# Substitutions in a minibinder against gluconokinase

The target was gluconokinase from Betaproteobacteria, an enzyme that phosphorylates gluconate. Its site consisted mainly of helices and loops, with hydrophobic patches among charged side chains. All structures and outcomes here were computed by a prediction model, and none was tested experimentally.

Target sequence: MSSEDQTLRIIVMGVSGSGKSTLAHSLSDALQLRMKDGDELHLPESVAKMSAGIALQDEDRWPWLDRIADYLTGSGDPTGTGGIVACSALKRIYRDRIRDHAGPVVFLFLDGHPDLIRQRMQQRVGHYMQAGLLDSQLQTLQKPTADEKDVITLDIDQPVSLILEQALHALRASTLNVLT

Starting binder, 73 residues in four helices: MKIFEGLDMEELRERARKVYRYIIAQGFDNDAAREEYEKIMATEDPEEFRKRLYALAEFYSDALKFLDWLVKQ

This is the structural model for those sequences.
Amino acid sequence: MSSEDQTLRIIVMGVSGSGKSTLAHSLSDALQLRMKDGDELHLPESVAKMSAGIALQDEDRWPWLDRIADYLTGSGDPTGTGGIVACSALKRIYRDRIRDHAGPVVFLFLDGHPDLIRQRMQQRVGHYMQAGLLDSQLQTLQKPTADEKDVITLDIDQPVSLILEQALHALRASTLNVLT
Amino acid sequence: MKIFEGLDMEELRERARKVYRYIIAQGFDNDAAREEYEKIMATEDPEEFRKRLYALAEFYSDALKFLDWLVKQ
């Protein structure tokens, strides 16, 4: 196996409030991998749309997903060790676009009940939050299926430190399988 | 949240519009998000406005990070 086959290309995915950025930052520290929020990789035209409140179409997403994949492969990083991107990645075709462009990636899917997410956010912000805020994302979400063998599902109904420990354990197990 | 502190009401309303524009652009909007945004914009007390805006922005935490990134550009 070449050393390039051991690079880590990680997407931390899930709906709003699932903890994507928190886990991505913790993984970045633990693995010494660079990390980026996916929204920072939008093309200028899409940033202008987002600032104007104009709905993004999938045509806007394809070049964005390609830039995410480029970041994951270590493009522009002299260490060449890969990377971590926090990205909702709600549809299967978005995940497939990343796979097709980046090659092997690991998706860490932060999974949990919407009520748990809402309750945790209410506790954090000290303010009542309506049920239903996640409904459009839940309607869009195509949860990874068993044929997506590059997905590690992480239950968010536990402390972040335990989620991180489980993520690291699963990533090590995946790497060991490749090496053996 | 520091991104909303020290702002007058006009600035707070502009930040609220940016948060909601992000929600729309991502396709995350729905009746619940719109209703919450409308309650924020109808709020006259600056402290209550900040509290409600922070709650919405923190819930869509990608919106909060995106706005913070935009302000720094």
């Amino acid at each position: 196996m070449s050393s390039e086959d051991q690079t880590l290309r990680i997407i931390v995915m899930g709906v709003s409030g699932s903890g994507k950025s928190t886990l991505a930052h913790s993984l970045s520290d633990a693995l010494q991998l660079r990390m980026k929020d996916g929204d920072e990789l939008h093309l200028p035209e899409s940033v202008a749309k987002m600032s104007a409140g104009i709905a993004l179409q999938d045509e806007d997403r394809w070049p964005w997903l390609d830039r995410i994949a480029d970041y994951l492969t270590g493009s522009g990083d002299p260490t060449g060790t890969g990377g971590i991107v926090a990205c909702s990645a709600l549809k299967r075709i978005y995940r497939d676009r990343i796979r097709d462009h980046a090659g092997p990636v690991v998706f860490l899917f932060l999974d949990g009940h919407p009520d748990l997410i809402r309750q945790r956010m209410q506790q954090r912000v000290g303010h009542y939050m309506q049920a239903g805020l996640l409904d459009s994302q839940l309607q869009t979400l195509q949860k990874p299926t068993a044929d997506e063998k590059d997905v590690i599902t992480l239950d968010i109904d536990q402390p972040v430190s335990l989620i991180l420990e489980q993520a690291l354990h699963a990533l090590r197990a995946s790497t060991l399988n490749v090496l053996t | 949240m520091k991104i909303f502190e020290g702002l007058d009401m006009e600035e707070l309303r502009e930040r609220a519009r940016k948060v909601y524009r992000y929600i729309i652009a991502q396709g995350f909007d729905n009746d619940a998000a719109r209703e919450e945004y409308e309650k924020i914009m109808a709020t006259e007390d600056p402290e209550e406005f900040r509290k409600r805006l922070y709650a919405l922005a923190e819930f869509y935490s990608d919106a909060l990070k995106f706005l913070d990134w935009l302000v720094k550009q």

Each variant was built on the incumbent, meaning the best design so far, and compared with it. Substitutions always refer to the binder.

## E58R+L70M

Binder Glu58, in helix 3, lay against target Arg124 and Val125 and formed a salt bridge with the arginine. Leu70, in helix 4, grazed target Val47 and Ser51.

The sequence containing E58R+L70M was predicted to bind far more loosely, with no reliable placement on the target. Repulsion between the new arginine and Arg124 is plausible, although Met70 may have contributed.

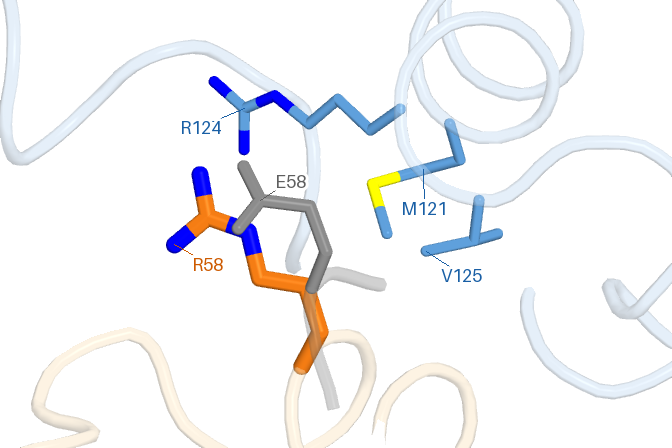
E58R near target Met121, Arg124 and Val125, with the old side chain gray, the new one orange and target residues blue. Only one of the repeated predictions is pictured each time, with dashes for its possible hydrogen bonds; only those that persist from model to model count as bonds in the text.

## E36R

Binder Glu36, in helix 2, only brushed target Gln130.

Taken on its own, E36R appeared to disfavor binding strongly in the model, which found no convincing pose. The charge reversal may have mattered, but so faint a contact does not explain the result.

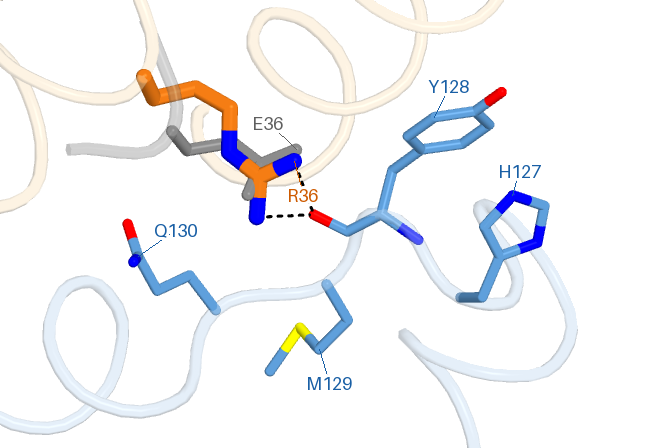
E36R beside target His127, Tyr128, Met129 and Gln130.

## E36R+W69R

This variant paired the same change near target Gln130 with replacement of Trp69, which rested on target Glu40 from helix 4.

Predicted binding came out far weaker than for the incumbent, again without a dependable pose. Since E36R alone did the same, this revealed little about W69R.

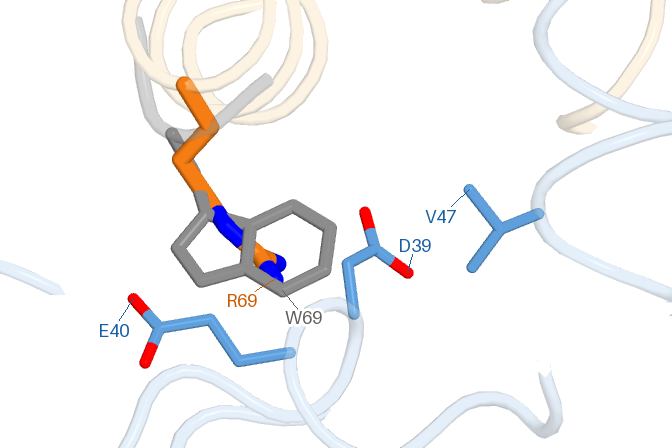
W69R near target Asp39, Glu40 and Val47, with the variant laid onto the earlier design's pose.

## A25D+E36Q

Binder Ala25, in helix 1, sat against target Met50 and shared a backbone hydrogen bond with target Leu56. Glu36 had its marginal contact with target Gln130.

The variant performed far worse in the prediction and could not be placed with confidence. Burying a carboxylate against methionine would be costly, but Gln36 could also have been responsible, given the earlier result there.

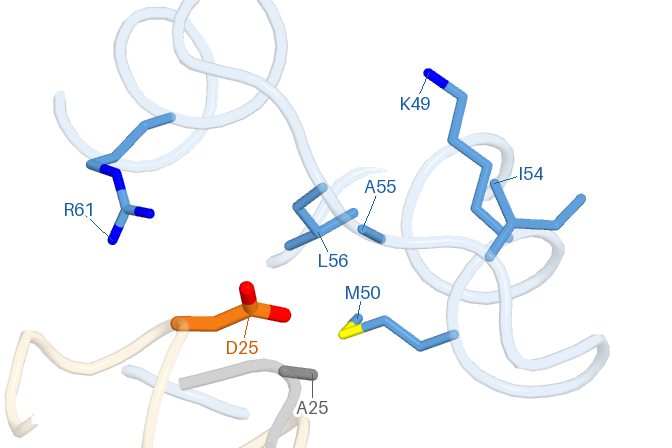
A25D among target Lys49, Met50, Leu56 and Arg61.

## F59V+Y60F

In helix 3, binder Phe59 contacted the target's hydrophobic cluster of Met121, Met129, Leu133 and Leu134. Tyr60 lay on Leu133 and hydrogen-bonded to its backbone.

The new sequence was predicted to bind more tightly and became the incumbent. Val59 kept the cluster contacts, and its backbone gained hydrogen bonds to target Ser16 and Gln137. Phe60 gave up its hydrogen bond but touched both Leu133 and Gln137. Elsewhere, binder Phe28 reached target Leu90, and binder Glu48 bonded to target Tyr128. The smaller valine may have let the helix settle closer, though neither substitution was tested alone.

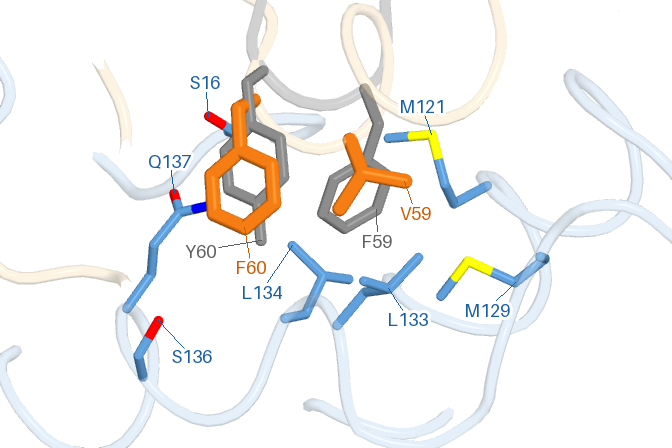
F59V+Y60F with target Ser16, Met121, Met129, Leu133, Leu134 and Gln137.

## A32I+K39E

In helix 2, binder Ala32 rested on target Gly132 and Leu133, while Lys39 skimmed target Gln130.

Together, the substitutions appeared binding-neutral in the model and were not kept. Ile32 touched the same residues, and Glu39 had no lasting contact. Binder Phe28 and Asn30 lost their hydrogen bonds to target Ser136 and Gly132, perhaps offsetting any benefit from the added bulk.

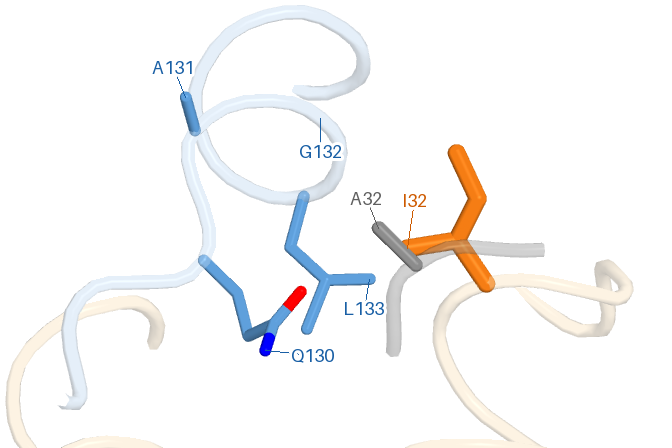
A32I beside target Gly132 and Leu133.

## Q26W+A32L

Binder Gln26, in helix 1, lightly touched target Asp39, His42, Met50, Leu56 and Arg61. Ala32 still lay on target Gly132 and Leu133.

Computed binding came out far weaker than for the incumbent. Trp26 pressed against target His42, Met50, Leu56 and Trp64, and Leu32 kept alanine's partners. However, binder Tyr22 left target Asp39, and Phe28 lost target Leu90 and its bond to Ser136. With isoleucine tolerated at 32, crowding by tryptophan seemed the likelier cause.

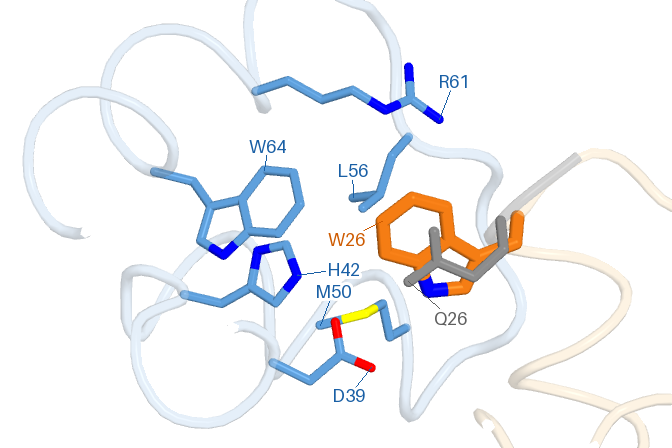
Q26W among target His42, Met50, Leu56 and Trp64.

## F60W+L70V

Binder Phe60 contacted target Leu133 and Gln137, and Leu70 grazed target Val47 and Ser51.

This variant was predicted to perform worse than the incumbent. Trp60 kept Gln137 but lost Leu133, and Val70 only brushed Val47. Although binder Phe28 gained target Thr140, the larger ring at 60 may have fitted the hydrophobic surface poorly.

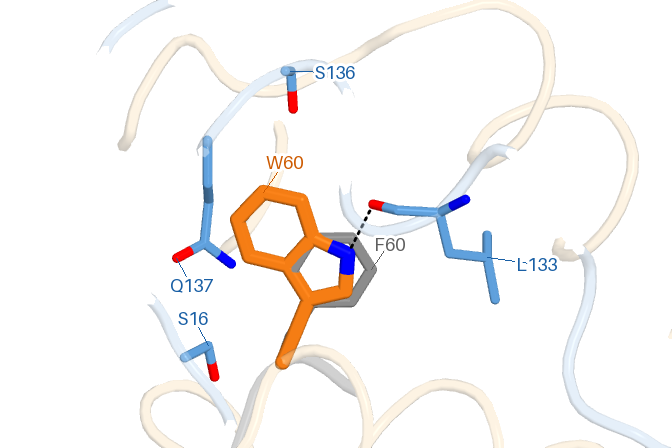
F60W near target Leu133 and Gln137.

## R21Y+F66M

Binder Arg21, in helix 1, lay along target Ser51, Ala52 and Gly53. Phe66, in helix 4, rested on target Met50.

The sequence containing both was modelled as binding far more loosely. Tyr21 kept the same partners, while Met66 spread across target Asp39, His42, Val47 and Met50. Binder Lys65 traded target Ser21 for a salt bridge with Asp37, and Phe60 lost target Leu133. A shift in seating may have hurt, but the contacts did not account for so large a drop.

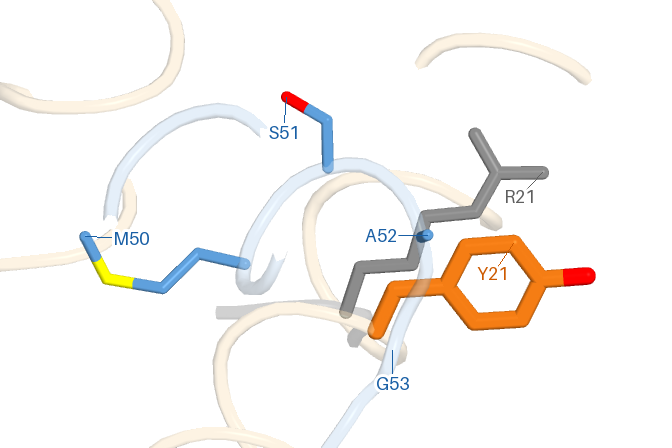
R21Y beside target Ser51, Ala52 and Gly53.

## K2E+W69R

Binder Lys2, in the N-terminal loop, had no persistent target contact. Trp69 lay against target Glu40 and Val47.

The pair appeared to disfavor predicted binding. Glu2 stayed clear of the target, while Arg69 left Val47 and formed a salt bridge with target Asp39. Lys65 also paired with target Asp37, but binder Asp62 lost its salt bridge to target Lys20 and its hydrogen bond to Ser88. The new charge pairs apparently did not repay those losses.

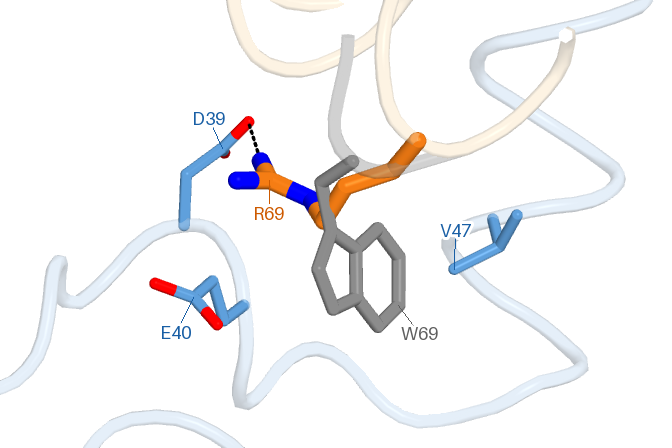
W69R near target Asp39, Glu40 and Val47.

## A63N

Binder Ala63, in the loop before helix 4, made no consistent contact with the target.

With A63N, predicted binding came out stronger, making this the incumbent. Asn63 touched target Asp37 and hydrogen-bonded to Glu40. Neighboring Asp62 gained target Ser16 and a bond to the Gly17 backbone, although binder Tyr22, Phe28 and Phe60 each shed some contact. An amide can donate hydrogen bonds to carboxylates, which probably helped anchor this loop.

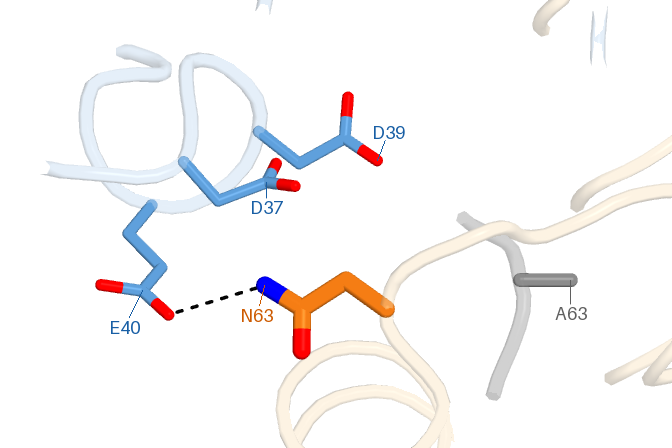
A63N near target Asp37, Asp39 and Glu40, with the old binder laid onto the new pose.

## N63K

This substitution replaced the binder asparagine that lay on target Asp37 and bonded to Glu40.

The variant performed far worse in the model. Lys63 still touched Asp37 but lost the Glu40 bond and formed no salt bridge, despite its acidic surroundings. Alanine had lacked that bond too, so lysine's length or unpaired charge may have added a penalty.

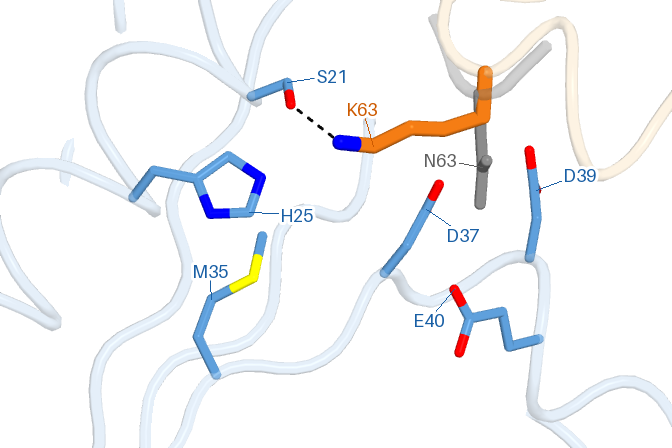
N63K near target Asp37, Asp39 and Glu40.

## K51Y+R52W

Binder Lys51 and Arg52, in helix 3, both leaned on target Tyr128.

The resulting sequence was predicted to bind more loosely. Both aromatics contacted target His127 instead, and Tyr51 bonded to the target's Val125 backbone. Binder Glu48 and Ala55 lost Tyr128 as well, suggesting that the rings disturbed the fit around this target loop.

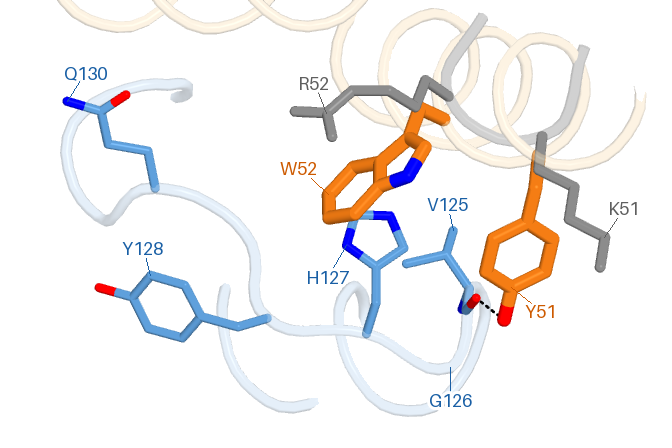
K51Y+R52W beside target Val125, His127 and Tyr128.

## Q26M+E58I

Binder Gln26 now grazed target His42, Met50 and Arg61. Glu58 still lay on target Arg124 and Val125, with its salt bridge intact.

Taken together, the substitutions appeared to favor binding in the model and were carried forward. Met26 lightly touched target Met50, Leu56 and Arg61. Ile58 kept both partners without the salt bridge, while binder Phe28 and Val59 regained contact with target Ser136 and a bond to Gln137, respectively. Isoleucine plausibly suited valine and the aliphatic stem of arginine, though the credit could not be divided between the changes.

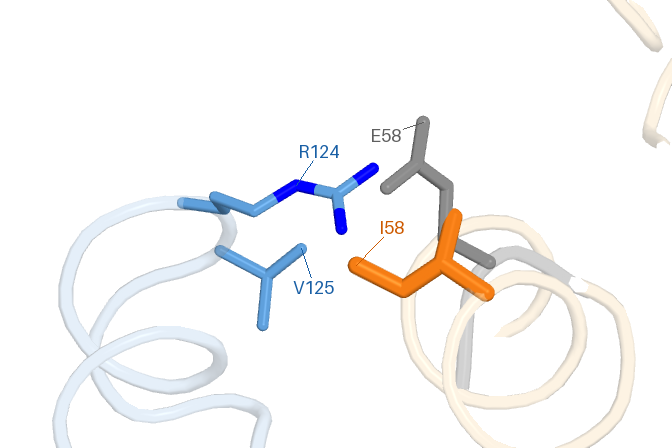
E58I against target Arg124 and Val125.

## A25W+W69F

Binder Ala25 retained its contact with target Met50 and its backbone bond to Leu56. Trp69 rested on target Val47.

Modelled binding came out far weaker than for the incumbent. Phe69 kept Val47, whereas Trp25 reached target His42, Gln57, Asp60, Arg61 and Trp64 but lost Met50 and the Leu56 bond. Binder Phe28 also left target Ser136. The indole probably forced helix 1 into a poorer position, despite its many new neighbors.

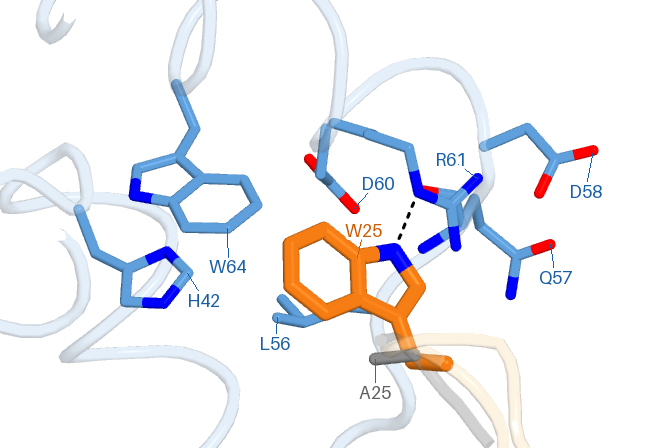
A25W among target His42, Leu56, Gln57, Arg61 and Trp64, with the old binder laid onto the new pose.

## I24L+E48A

Binder Ile24, in helix 1, brushed target Gly53 and Ala55. Glu48, in helix 3, lay against target Tyr128 and hydrogen-bonded to it.

The variant was predicted to perform on par with the incumbent, which was retained. Leu24 settled on Gly53, and Ala48 made no lasting contact. Binder Lys51, Arg52 and Ala55 also left Tyr128, but new contacts from helix 3 to target His127, Met129 and Met121 may have compensated.

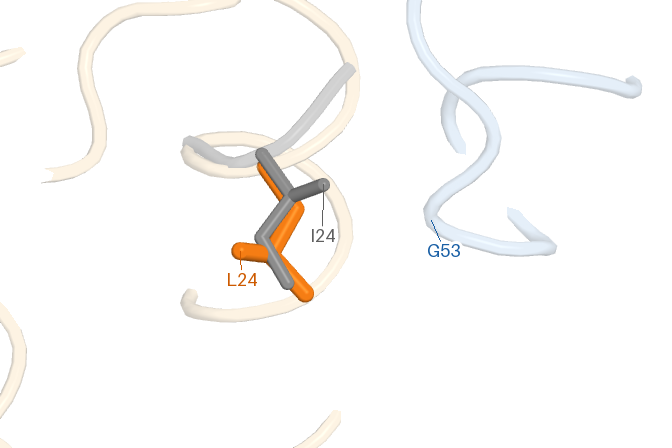
I24L beside target Gly53.

## What the predictions favor at this site

The best design carried Q26M+E58I+F59V+Y60F+A63N. It had a confidently modelled interface and was predicted to bind far better than the start.

Final binder: MKIFEGLDMEELRERARKVYRYIIAMGFDNDAAREEYEKIMATEDPEEFRKRLYALAIVFSDNLKFLDWLVKQ

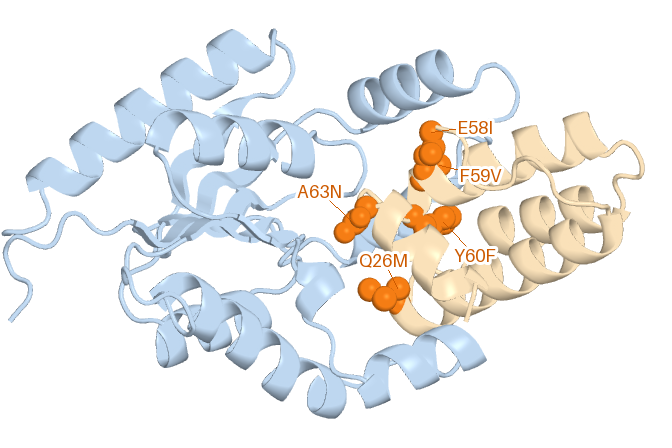
The final complex, with the target pale blue, the binder pale orange and side chains that differ from the start shown as orange spheres.

The predictions favor a hydrophobic face on binder helix 3: isoleucine at 58 against target Arg124 and Val125, valine at 59 in the methionine and leucine cluster, and phenylalanine at 60 on target Leu133. They also favor a short, polar loop, with Asp62 engaging target Gly17 and Lys20, and a neutral amide at 63 bonding to target Glu40.

Around target Met50, the preferred arrangement is a small Ala25 with its backbone bond to target Leu56, supported by Tyr22, Phe66 and Leu70, with flexible Met26 nearby. Binder Phe28 adds an anchor at target Leu90, Ser136 and Gln137. Contacts with target Tyr128 appear replaceable.

The predictions argue most directly against arginine at 36 and lysine at 63. Paired substitutions also caution against arginine at 58 or 69, aspartate at 25, tryptophan at 25, 26 or 60, and aromatics at 51 and 52. Overall, they favor side chains that preserve the close backbone fit over larger ones that simply reach more of the target.